User: An arginine stands out on this target, a hemerythrin-like domain-containing protein from Bacteroidota, where it meets both acidic and aromatic side chains of a 63-residue minibinder.

The target is: MENQTYNIATLHKEIVEWKELVLLVRDEIAIFEHQLGELLSSPQEMDVMQFAQHFESQFIRHKEVSDELFHDLKIADHNLKVILERNPEMESVEGLDHEELRDRVQTYEKLFNELKGNYRHFLAAALS

The starting binder is: MSDEEMKDAIRRLLRGIDDPEARRRYEALLIDEMRFMRGQGYSDEQILSILAEFVERFRARLQ

The predicted pose of the binder on its target:
Amino acid sequence: MENQTYNIATLHKEIVEWKELVLLVRDEIAIFEHQLGELLSSPQEMDVMQFAQHFESQFIRHKEVSDELFHDLKIADHNLKVILERNPEMESVEGLDHEELRDRVQTYEKLFNELKGNYRHFLAAALS
Amino acid sequence: MSDEEMKDAIRRLLRGIDDPEARRRYEALLIDEMRFMRGQGYSDEQILSILAEFVERFRARLQ
């Protein structure tokens, strides 16, 4: 696969947007964890308890992935700032690592939306 | 409360967030969550209490 060169301002804008996306996902997971805690504050059937524990584990895992991705996005943002400081007239850089980050963010968002849909279906059934 | 009154309450919770783009994104998130929770039988009071708690967390991270 060939590297492509990218406008640095565009790369920075995307990284900022991706960092904000990860923060929004993390906040939404916190809302889901609160809802799940309220469900479990009263006795539940065994199958509801087992699904609830499954989703709790999934939320923990997604938060770990969120934190790892956010860390890598912070590093990428910092690296672009260093490049601009050292080469203020530079407008373009090779973006292979950026394409890999874009793929990770797209996959991250897709998997979260699938988890959200599954969780909401479960919660609706458990509260009915 | 009406749907519009709930949306207005959500917007008021978000007034402490200075970045207009961030406010729009969090507003969309909270409205979506509000509609889902109403469909599940949460009271409007419960919904706003939950959302207010999480707005404080949003604000802290944006600082």

How do they fit together?

Advisor: All structures and outcomes here are computed, with effects on binding inferred from predicted complexes rather than measured. That arginine is the target's R120. It forms salt bridges with D32 and E33 on the binder's second helix and lies against F36. On the same binder helix, Y26 and L29 cover target L24, and Q40 meets target A124 and L127. The binder's third helix sets I50 and F54 by target H34, and R61 by target D27.

User: Each candidate changes the incumbent, the best binder so far. What happens with E to D at position 33 and E to S at position 53?

Advisor: The candidate ranks far lower, with no reliable pose. Binder E33 touches target I31, hydrogen-bonds to Q35 and pairs with R120, while binder E53 only grazes target H34. The shorter reach of aspartate is the likelier cause, though the changes are not separated.

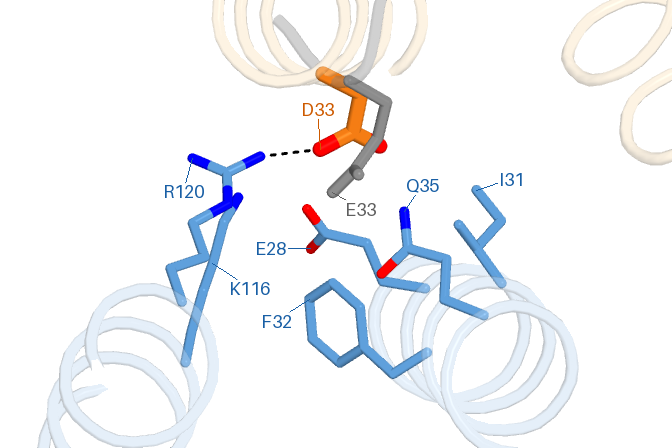
E to D at position 33, with the old side chain gray, the new one orange and target residues, including Q35 and R120, blue. Throughout, dashed lines are the polar contacts of just the one model drawn; the text goes by what most predictions agree on, which may be fewer bonds.

User: And F to I at position 36?

Advisor: This also ranks far below the starting design. The binder's ring rests against target R120 and L123, and with isoleucine the binder cannot be placed with confidence. A compact, branched side chain may be unable to cover that surface.

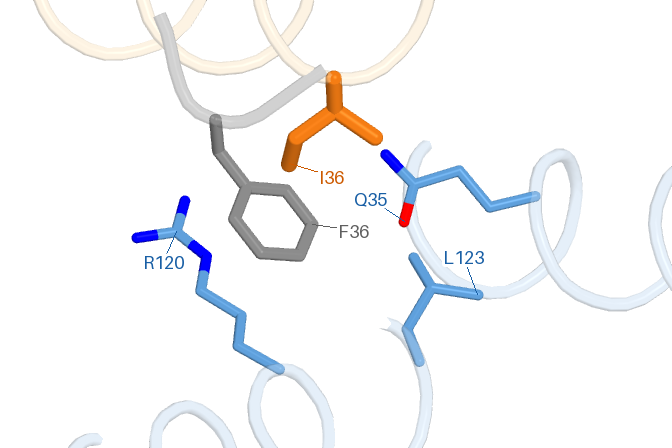
F to I at position 36, beside target Q35, R120 and L123.

User: What about I to L at position 50, on the third helix?

Advisor: The modelled interface improves, and this becomes the incumbent. Both side chains lie against target H34, so the local contacts do not explain the gain. Elsewhere, binder Y26 settles against target D27, and binder D19 is no longer near the like charge of target E20.

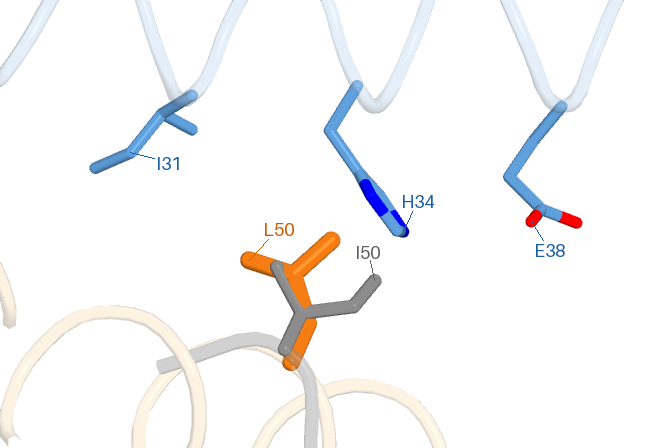
I to L at position 50, near target I31, H34 and E38.

User: How do Y to K at position 26 and E to D at position 33 fare?

Advisor: The modelled interface deteriorates sharply. Binder K26 still touches target L24, but trades the tyrosine's packing and hydrogen bond with D27 for a salt bridge. Binder D33 pairs with target K116 and R120 while losing I31 and Q35. The new charge pairs apparently cannot replace what is lost, although either change could be responsible.

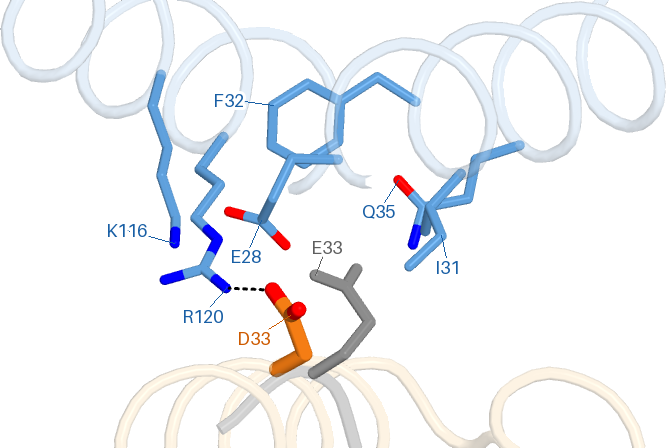
E to D at position 33, with target I31, Q35, K116 and R120.

User: Take L to M at position 29 with F to I at position 54.

Advisor: That candidate ranks far higher, and both changes carry forward. Binder M29 keeps the leucine's contacts with target L24 and E28. Binder I54 stays on target I31 but leaves A30 and H34 for D27. Target D27 also gains a salt bridge from binder R57 and loses its contact with binder F58. The smaller residue at 54 may let the third helix sit better, but flexible methionine could contribute too.

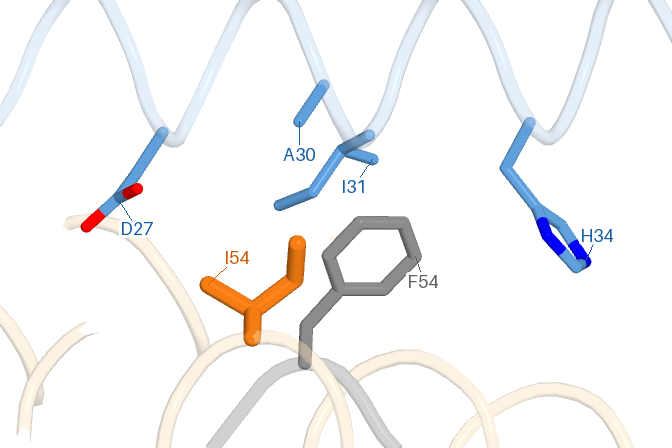
F to I at position 54, among target D27, A30, I31 and H34.

User: What does R to I at position 61 do?

Advisor: It ranks lower. Binder R61 leans on target L23 and pairs with D27, whereas isoleucine finds no lasting contact. The bridge from binder R57 to D27 disappears as well. Despite new contacts elsewhere, such as binder R25 with target E17, the result suggests that positive charge beside D27 is useful.

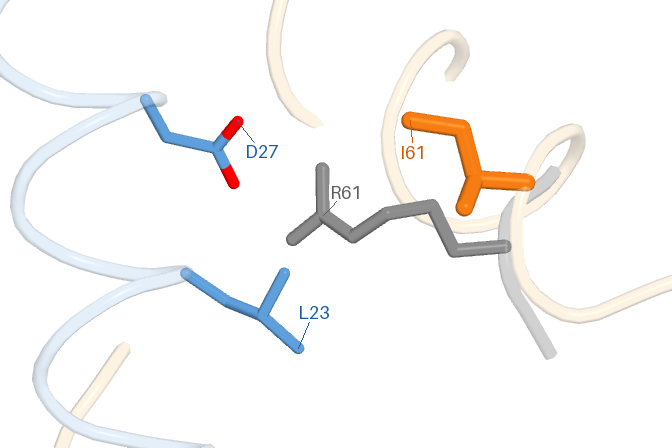
R to I at position 61, near target L23 and D27.

User: And D to R at position 32?

Advisor: The modelled interface deteriorates, and the binder adopts another pose. Binder D32 bridges to target K116 and R120, while the arginine pairs with target E109 instead. Reversing the charge probably makes that basic patch repel this position.

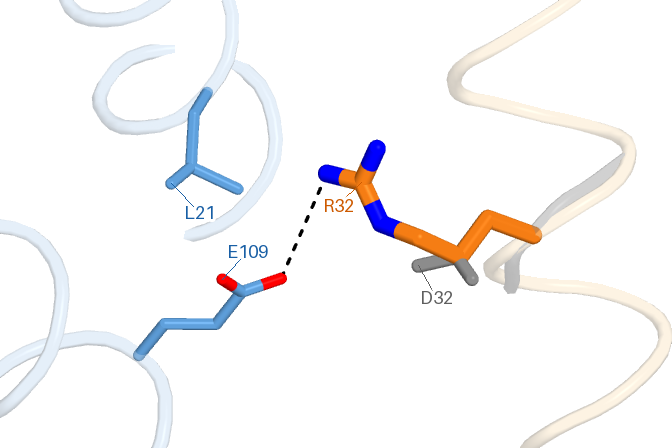
D to R at position 32, with the old binder overlaid on the new pose, near target L21 and E109.

User: What comes of Q to D at position 40 with L to M at position 51?

Advisor: The candidate ranks much lower. Binder D40 retains target L127 but loses A124, and binder F36 comes off target L123. Binder L51 only brushes target I31, and methionine there makes no consistent contact. A charge beside nonpolar A124 and L127 is a plausible cost, though position 51 cannot be excluded.

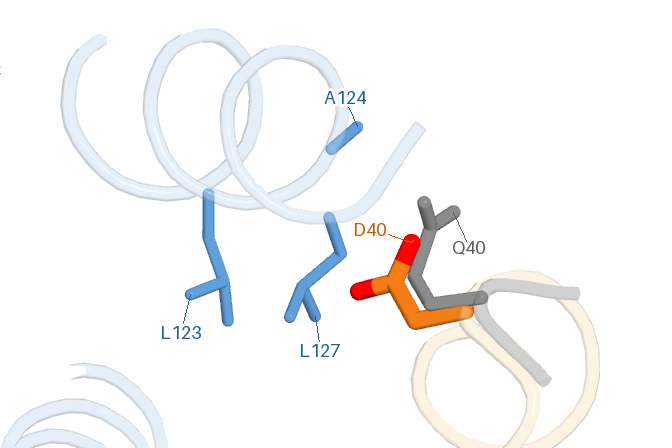
Q to D at position 40, beside target L123, A124 and L127.

User: How about Q to V at position 40 with Y to F at position 42?

Advisor: The modelled interface improves, so both join the incumbent. Binder V40 covers target A124 and L127 as glutamine does, but with a wholly nonpolar side chain. In the binder's loop, F42 keeps the tyrosine's contact with target L127 and adds Q35 and E38. Removing polar groups may make this patch easier to bury, but neither change can be credited alone.

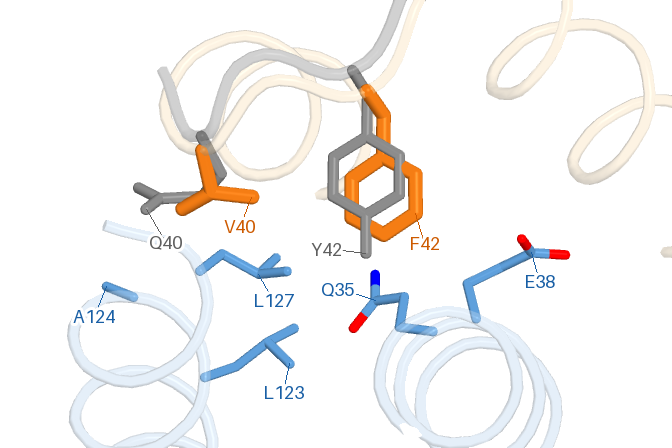
Q to V at position 40 and Y to F at position 42, with target Q35, E38, A124 and L127.

User: Consider L to Q at position 50 and I to N at position 54.

Advisor: Together they rank far lower. Both new residues still touch target I31. Binder Q50 adds a hydrogen bond to target H34, and binder N54 one to the backbone of target D27, while binder M29 loses I31. These bonds probably fail to repay the cost of stripping water from amides placed against a hydrophobic residue.

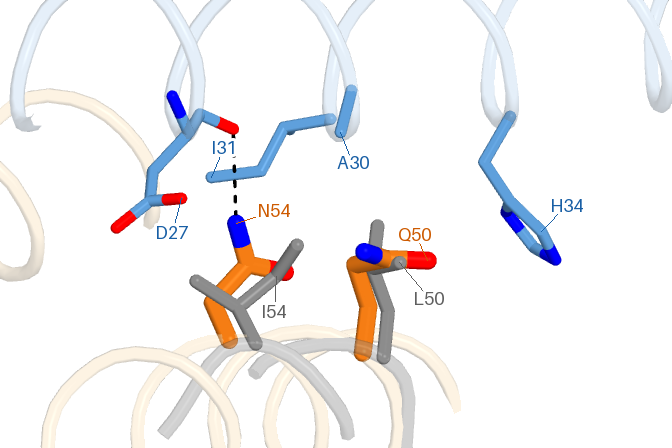
L to Q at position 50 and I to N at position 54, by target D27, I31 and H34.

User: What about F to E at position 36 with F to Y at position 58?

Advisor: The modelled interface deteriorates. Binder E36 touches target R120 without forming a salt bridge and gives up L123. Binder Y58 hydrogen-bonds to target E20, where phenylalanine only skims D27. The bridges from binder R25 to target E20 and from binder D32 to target K116 are lost. As with isoleucine, the result fits a preference for the ring at 36, though that change is not isolated here.

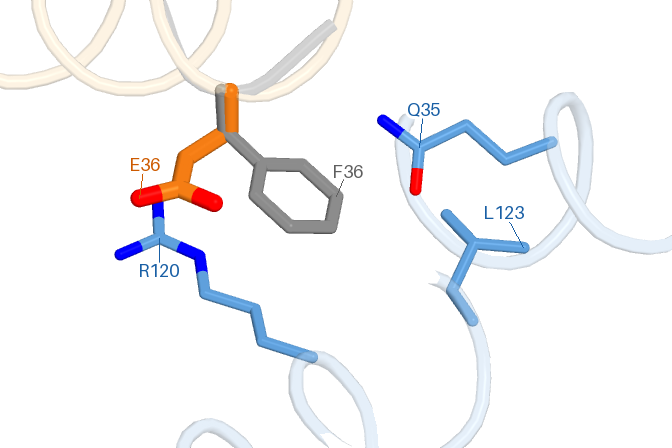
F to E at position 36, facing target Q35, R120 and L123.

User: And E to R at position 33?

Advisor: It ranks far lower, and no dependable pose emerges. The change puts a positive side chain where the binder's glutamate pairs with target R120, so repulsion is a reasonable explanation, even with acidic target E28 nearby.

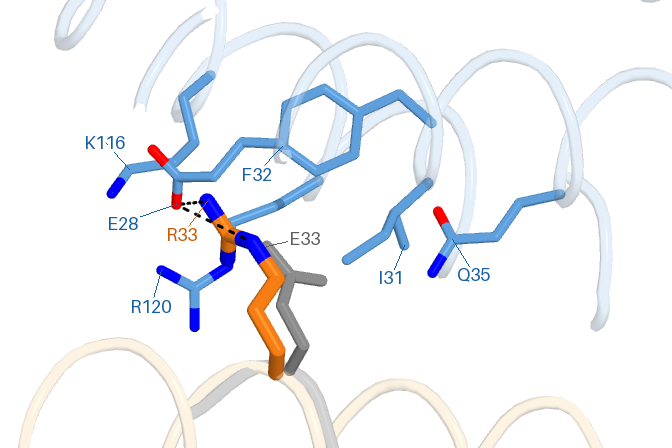
E to R at position 33, near target E28, Q35 and R120.

User: What happens with E to Y at position 33?

Advisor: The modelled interface deteriorates greatly. Binder Y33 lies against target E28, I31 and F32 and hydrogen-bonds to E28, but the glutamate's links to Q35 and R120 are gone. Binder D32 also loses target K116. Taken with aspartate and arginine, this suggests the position needs both glutamate's charge and its length.

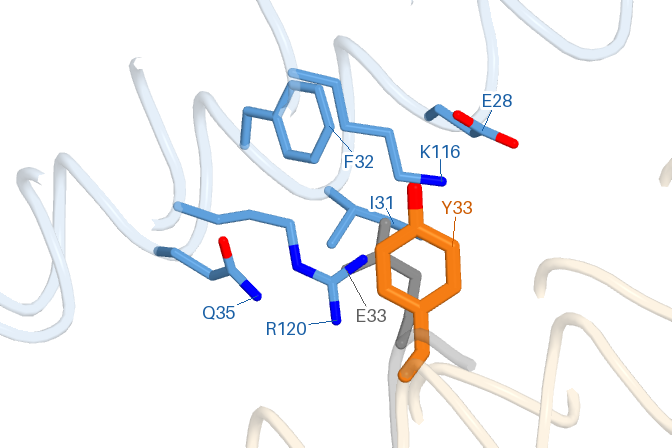
E to Y at position 33, among target E28, I31, F32 and R120.

User: How do E to Y at position 21 and R to E at position 57 compare with the incumbent?

Advisor: They rank lower. Early in the binder's second helix, Y21 replaces a like-charge approach to target E17 with packing against E17 and E20. Binder E57, however, loses the arginine's bridge to target D27 and holds no stable contact. That loss may outweigh any benefit at 21.

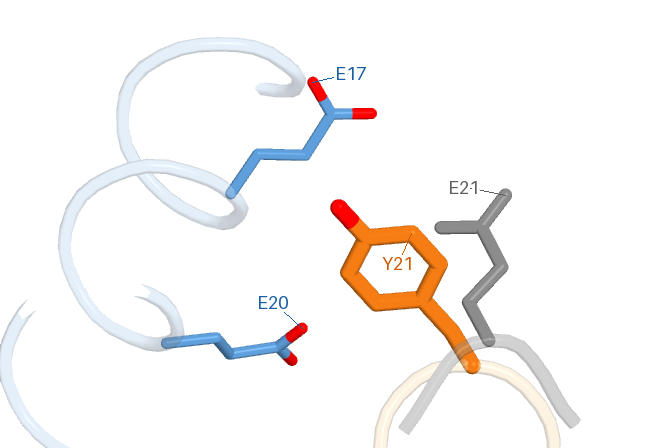
E to Y at position 21, beside target E17 and E20.

User: And M to Y at position 29?

Advisor: This candidate ranks much lower. Tyrosine keeps target L24 and E28 but misses I31, which methionine reaches in the incumbent. Binder Y26 also loses its packing against target D27, as does binder E33 against target E28. A rigid ring seems to fit this space less well than a flexible chain.

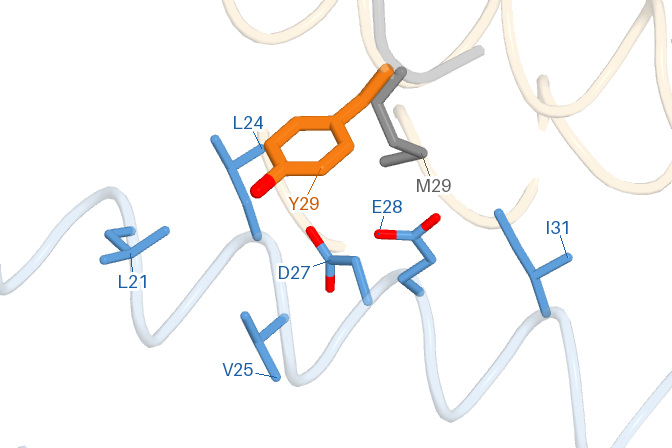
M to Y at position 29, with target L24, E28 and I31.

User: What about E to M at position 21 with R to E at position 25?

Advisor: The ranking is essentially unchanged, and the incumbent stays. Binder M21 sheds the like charge near target E17 and rests on E17 and E20. Binder E25 gives up the arginine's bridge to target E20 and touches L24. The effects may cancel, or this edge may matter little.

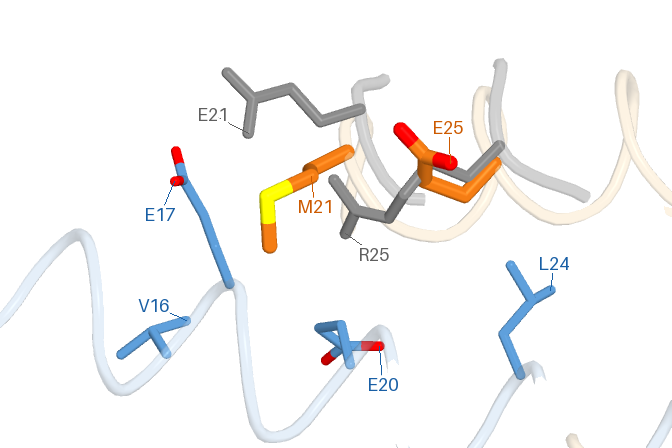
E to M at position 21 and R to E at position 25, near target E17, E20 and L24.

User: Which design is best overall?

Advisor: The incumbent, which combines I to L at position 50, L to M at position 29, F to I at position 54, Q to V at position 40 and Y to F at position 42. It ranks far higher than the start, and its interface is predicted with confidence.

Its sequence is: MSDEEMKDAIRRLLRGIDDPEARRRYEAMLIDEMRFMRGVGFSDEQILSLLAEIVERFRARLQ

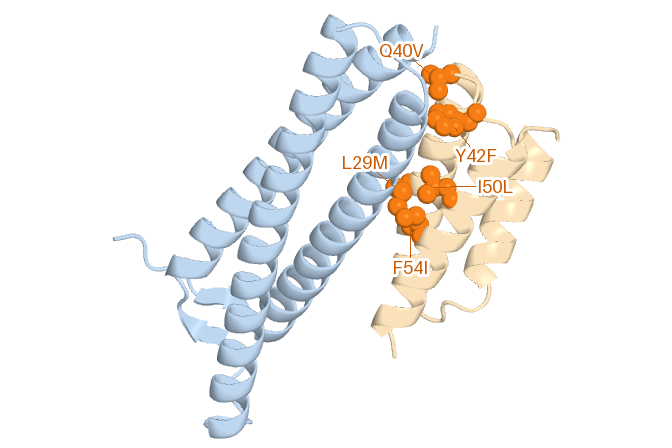
The final complex, with the target pale blue, the binder pale orange and side chains that differ from the start as orange spheres.

User: So what does this target want from a binder?

Advisor: The predictions favor nonpolar packing flanked by matched charges. On the binder's second helix, that means D32 facing target K116 and R120, E33 reaching target Q35 and R120, and F36 across target R120 and L123. Around target I31, they favor aliphatic binder residues M29, L50 and I54, and by target L127, nonpolar binder V40 and F42. Target D27 is well served by binder Y26, R57 and R61. Several of these preferences rest on paired changes and are less certain individually.

The predictions argue against reversing the binder's charge at 32 or 33, removing the ring at 36 or the arginine at 61, and placing tyrosine at 29 or 33. More tentatively, they disfavor aspartate at 33 or 40 and amides at 50 and 54. An added hydrogen bond or salt bridge is no assurance of a better modelled interface when it costs existing packing.